A tryptophan on a helix is the most distinctive residue of this site on the large ribosomal subunit protein eL31 from Thermocladium. The binder is a nanobody. Every structure and binding effect here is a computational prediction, with no experimental measurement behind it.

Target sequence: MSEQQEKKTVNEITMNVNLRRTREVSRTKRTPYAIRMLKSLASRHLHVDADKVGISQSLNEAVWSRGIQKPPRKIKVKLIKYEDGSALIDLAAEQ

Starting nanobody: QVQLQESGGGLVQPGGSLRLSCAASGTTFSTGGMGWYRQAPGKERELVASISSVGSTYYAESVEGRFTISRDNVKNTLYLQMNSLKPEDTAMYYCRDYNYDSWGQGTQVTVSS

Co-folded model of the target and the binder:
């Protein structure tokens, strides 16, 4: 395997996200909807294509922690844009 | 991007068993939830089972107790063990990755005497 290359960050936004709109869809669609909401939010705030937005492992675990029917009601995230036009959404650390 | 390929479908008699596999490739591993869906002719695609990134599971009432979803994160493979199959389980079965919102091509399961 080749060495992993570190990407340069060109923009970074930390924010609290309200995920209560997931209640507007049927229970089995809620957690997937939360993921789509987060990607759409990152795409809008960072001006990147949603399909170039990744979700970190820690964020994925937090969103999925209670299963497909019970996403968190709110979550604090860090939106990171890289030099190559890709982006990552990470779980924001508590101070 | 992730590419998903289902396998393990086939023809089986009522009461029989099948194990479906879904291999993920292309990009790196999926860390999100995954699920199995099925679509019978003339019907909408429906969720059969899902498994979260932390291993919790969900099953549709029609399959609970008969089907078991599992995943192998080392092999990037999702499984569906289907026991006590009924004619009503006849459908095309699809694997889905929720992180990439990706679907496989499907594998046919036919339960008939």

Numbering is sequential along each chain, not an antibody scheme, so the tryptophan is target W64. Each step edits the best nanobody so far, the incumbent.

Step 1. Binder G33 and S53 both graze target N60 and W64, and S53 also grazes E61. What consequence do G33L and S53Y have for binding?

Result: Predicted binding weakens, and no reliable pose emerges. Two bulky side chains may crowd the helix.

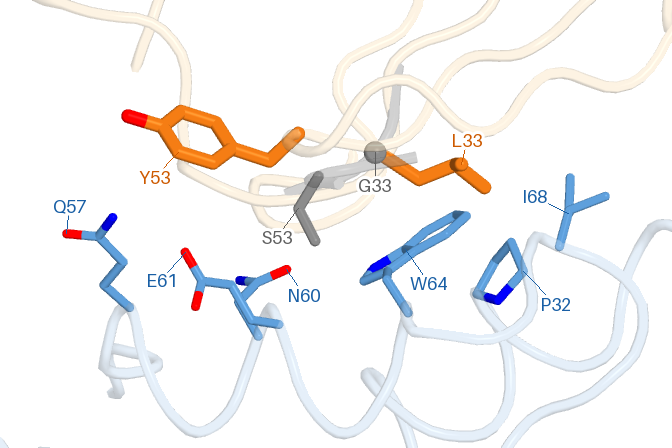
G33L and S53Y near target N60, E61 and W64, with old side chains gray, new ones orange and target residues blue. Throughout, dashed lines are the polar contacts of just the one model drawn; only those that persist from model to model count as bonds in the text.

Step 2. G33T changes the same glycine, and S56D replaces a CDR2 serine brushing target W64 and G67. Is binding stronger or weaker?

Result: Weaker, by prediction, with no dependable pose. Branching at position 33 or the new charge could be responsible.

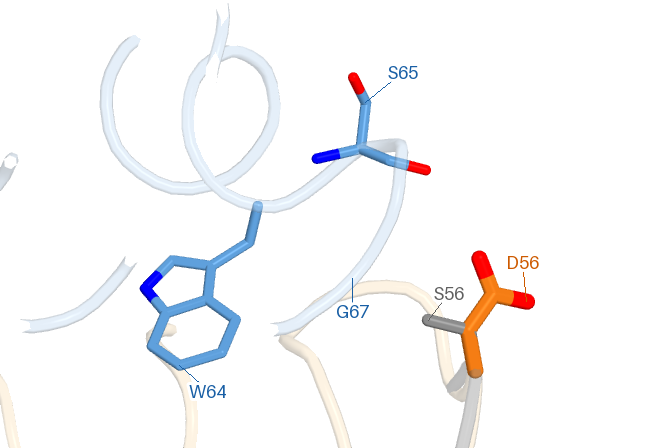
S56D near target W64, S65 and G67.

Step 3. In CDR3, Y98 packs against target P32, W64 and I68, N99 hydrogen-bonds to target K39 and N60, and Y100 skims K39. Would Y98L, N99D and Y100S be preferred?

Result: No, the incumbent is predicted to bind better, and the variant's placement is uncertain. Leucine may cover the hydrophobic patch less well than tyrosine.

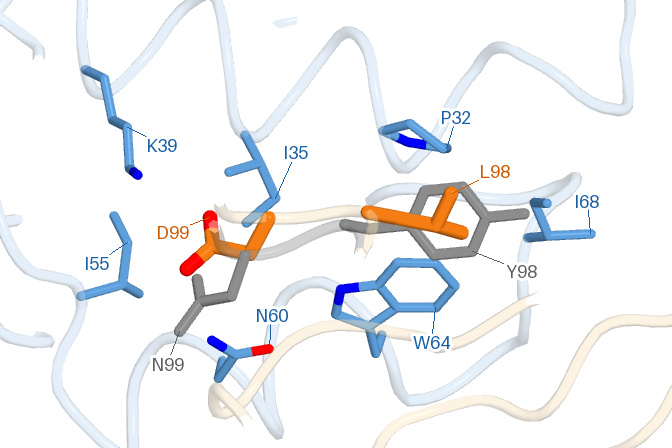
Y98L and N99D near target P32, N60 and W64.

Step 4. Binder S53 lies lightly against the helix, V54 rests on target E61, and R96 sits near target R36. What do S53R, V54Q and R96K do to binding?

Result: Predicted binding becomes far stronger, making this the incumbent. R53 packs on target Q57, Q54 adds a hydrogen bond to the E61 backbone, and K96 has no steady contact. Longer polar side chains and less repulsion from R36 may both help, though their shares are unknown.

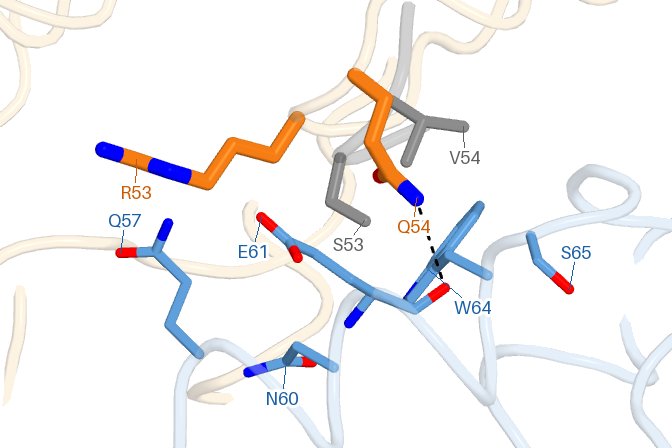
S53R and V54Q near target Q57 and E61.

Step 5. Binder G32 and G33 brush target N60 and W64, respectively, while Y58 lies against target T28, I68 and Q69. With G32A, G33Q and Y58M, is binding stronger or weaker?

Result: Far weaker in the model, without a trustworthy pose. Methionine lacks tyrosine's flat face, and replacing both glycines may strain CDR1.

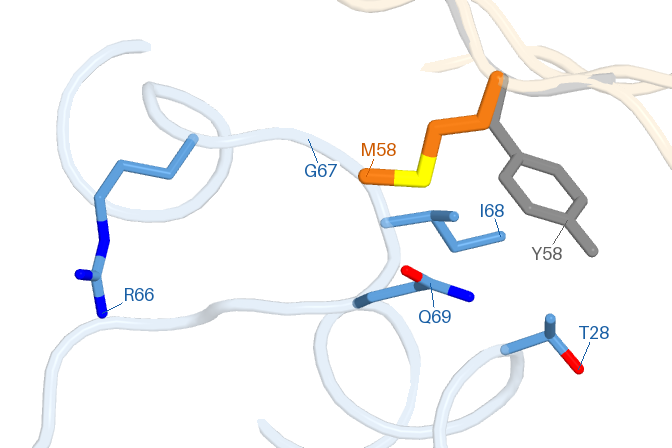
Y58M near target T28, I68 and Q69.

Step 6. Y58R replaces that same tyrosine, and D101G replaces an aspartate salt-bridged to target R36. Would this variant be preferred?

Result: No, it is expected to bind far worse and has no settled pose. Losing the ring, the salt bridge or both could explain it.

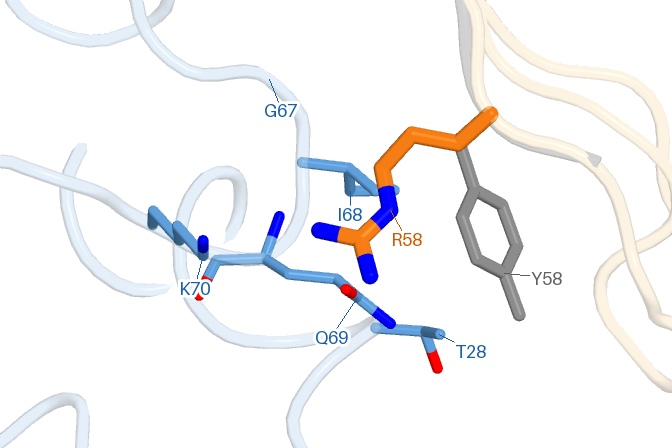
Y58R near target T28, I68 and Q69.

Step 7. Binder S50 packs against target I68, and S52 against target W64. How do S50E and S52K affect binding?

Result: Predicted binding becomes far weaker, with no reliable placement. Long charged side chains probably fit poorly against these hydrophobic residues.

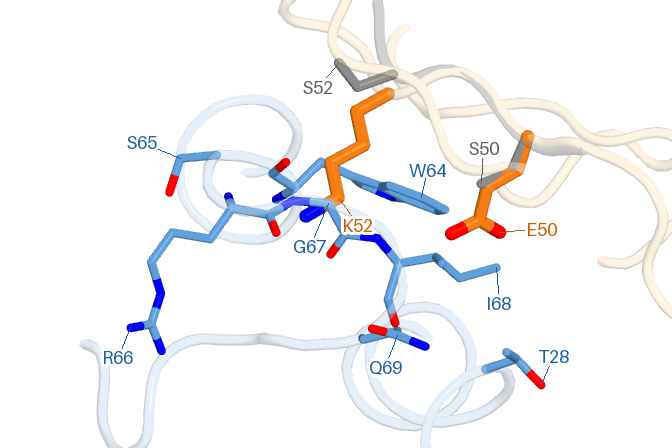
S50E and S52K near target W64 and I68.

Step 8. Binder T31 packs on target Q57 and hydrogen-bonds to N60, Q54 bonds to target E61, and N99 to target K39 and N60. Do T31S, Q54F and N99G strengthen or weaken binding?

Result: They greatly weaken computed binding, leaving the pose uncertain. Phenylalanine and glycine offer no side-chain hydrogen bonds, a plausible cost on this polar surface.

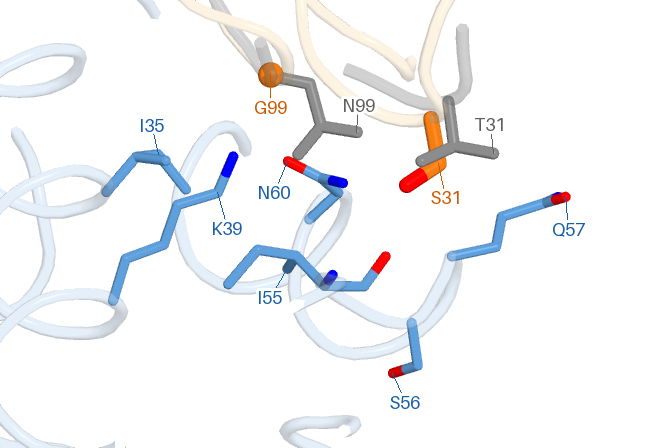
T31S and N99G near target K39, Q57 and N60.

Step 9. Binder N99 bonds to target K39 and N60, and D101 pairs with target R36. Would N99S with D101E be preferred?

Result: Yes, it is predicted to bind better and becomes the incumbent. S99 keeps the backbone bond to K39 but not the bond to N60. E101 retains the salt bridge and also packs on R36, perhaps through its extra reach. Binder F29 gains target G54 and L88, while T31 loses its contacts.

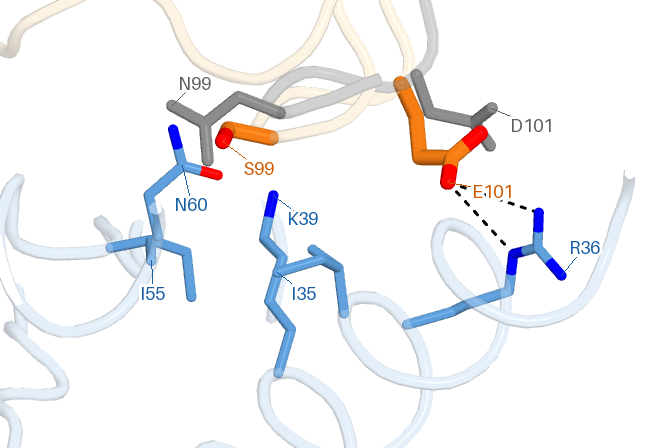
N99S and D101E near target R36, K39 and N60.

Step 10. Binder S52 rests on target W64, and the S99 backbone bonds to target K39. What consequence do S52A and S99L have?

Result: Predicted binding is about unchanged, so the incumbent stays. In a shifted pose, A52 still meets W64, L99 packs on target I55 and N60, and binder T31 bonds to target Q57. These gains may offset the contacts lost by binder F29, R53 and position 99.

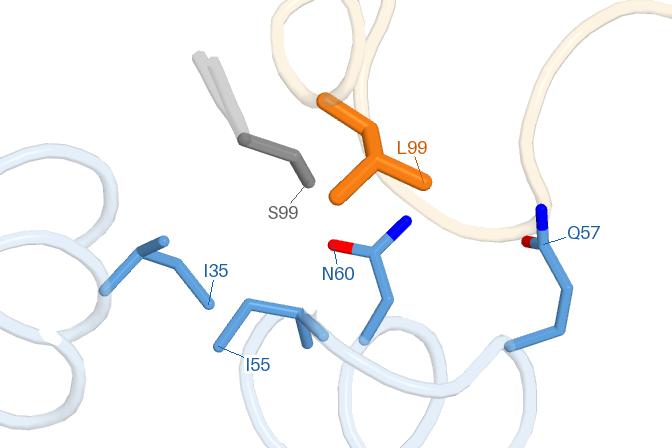
S99L near target I55 and N60.

Step 11. Binder R53 packs on target Q57, and E101 pairs with target R36. Is binding stronger or weaker with R53S and E101D?

Result: Far weaker, as modelled. The pose moves, S53 only grazes target E61, D101 only grazes R36, and binder F29 loses its packing. The shorter side chains seem to fall short in this pose.

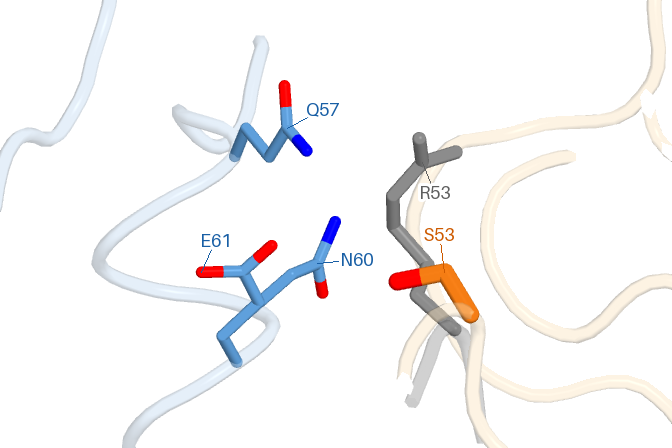
R53S near target Q57 and E61.

Step 12. R53S again replaces the arginine on target Q57, now with S99N at the backbone bond to target K39. Would this be preferred?

Result: No, the incumbent is expected to bind far better. N99 keeps that bond, but S53 hardly reaches target E61 and binder F29 disengages. Two large losses sharing R53S suggest that the arginine matters, without isolating it.

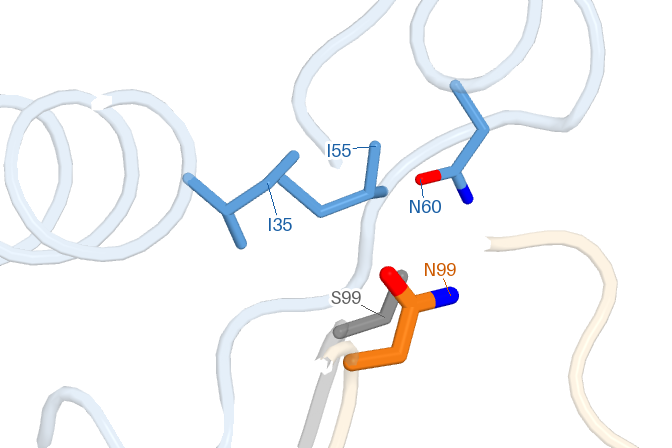
S99N near target I55 and N60.

Step 13. Binder F29 packs on target G54 and L88, while Y100 skims target K39, V53 and G54. What do F29L and Y100H do?

Result: Predicted binding becomes far weaker, with no dependable pose. Smaller side chains may leave this edge of the site underfilled.

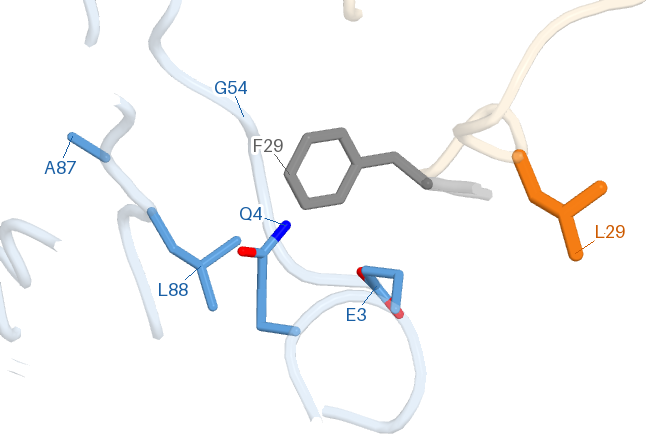
F29L near target G54 and L88.

Step 14. Binder S30 brushes target Q57, and T31 has no steady partner. With S30R and T31S, is binding stronger or weaker?

Result: Far weaker, by prediction. R30 finds no lasting contact, while S31 packs on Q57 and bonds to target N60. The pose shifts and binder F29 and R53 lose their packing, which may outweigh the new contacts.

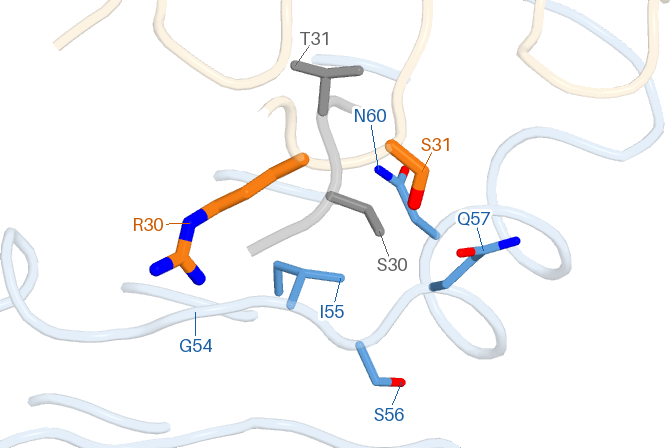
S30R and T31S near target Q57 and N60.

Step 15. F29I replaces the ring on target G54 and L88, and G33S the glycine grazing target N60 and W64. Would this variant be preferred?

Result: No, it is predicted to bind far worse. S33 bonds to N60 and packs on W64, but I29 makes no steady contact. Losing the ring may be the cost, although position 33 has also changed.

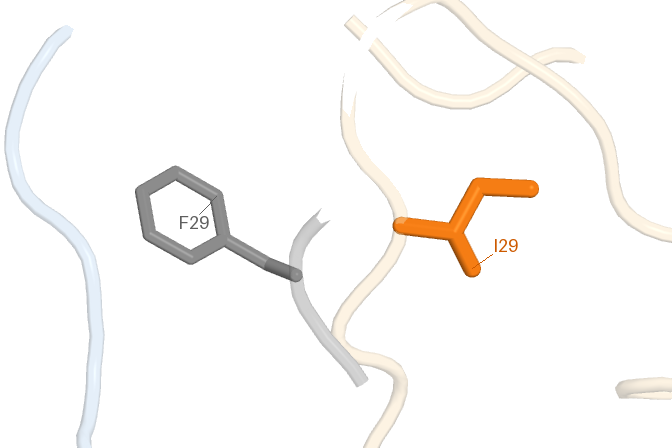
F29I, with the earlier binder laid onto the new pose and no target residue near enough to draw.

Step 16. Binder S30 and S56 lightly touch target Q57 and G67, respectively. What consequence do S30H and S56H have?

Result: Computed binding weakens. H30 has no steady partner, H56 packs on target R66 and G67, and binder Y98 gains target I68. These contacts do not explain the decline.

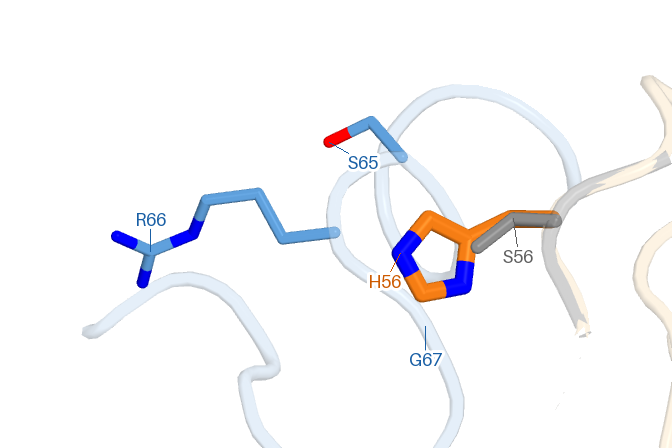
S56H near target R66 and G67.

Step 17. Binder S50 grazes target I68, and S56 grazes target G67. Do S50V and S56A make binding stronger or weaker?

Result: Stronger, by prediction, and the variant becomes the incumbent. V50 packs on target W64 and I68, and A56 on target R66. As the pose shifts, binder T31 gains target Q57 and Q54 gains target S65, while binder F29 and S52 lose their packing. Compact nonpolar side chains probably suit this patch.

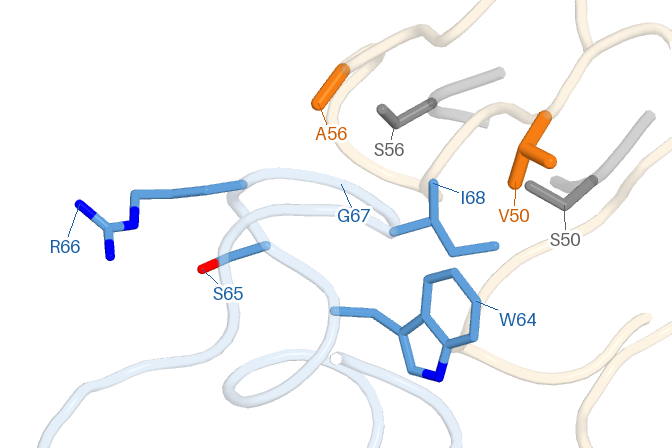
S50V and S56A near target W64, R66 and I68.

This design is the overall best. It carries S50V, S53R, V54Q, S56A, R96K, N99S and D101E, has a confidently modelled interface, and is predicted to bind far better than the start.

Final sequence: QVQLQESGGGLVQPGGSLRLSCAASGTTFSTGGMGWYRQAPGKERELVAVISRQGATYYAESVEGRFTISRDNVKNTLYLQMNSLKPEDTAMYYCKDYSYESWGQGTQVTVSS

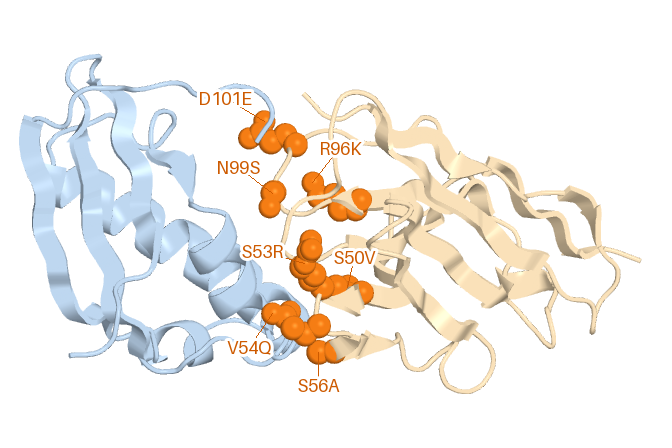
The final complex, with the target pale blue, the binder pale orange and side chains that differ from the start as orange spheres.

The predictions favor hydrophobic cover around target W64 and I68, supplied by binder V50 and Y98. Beside them, aromatic Y58 spans target T28, I68 and Q69, framework L47 meets T28, and small A56 meets R66. Along the helix they favor polar partners: binder R53 ends up salt-bridged to target E61, Q54 bonds to the E61 backbone, T31 to the Q57 backbone, and S99 to N60. Binder F29 and E101 remain, although their earlier contacts do not feature in the final interface.

Since edits always come in groups, the cautions are inferences. The predictions favor keeping glycine at binder position 33, arginine at 53 and the rings at 29, 58 and 98, and avoiding long charged side chains at 50 and 52.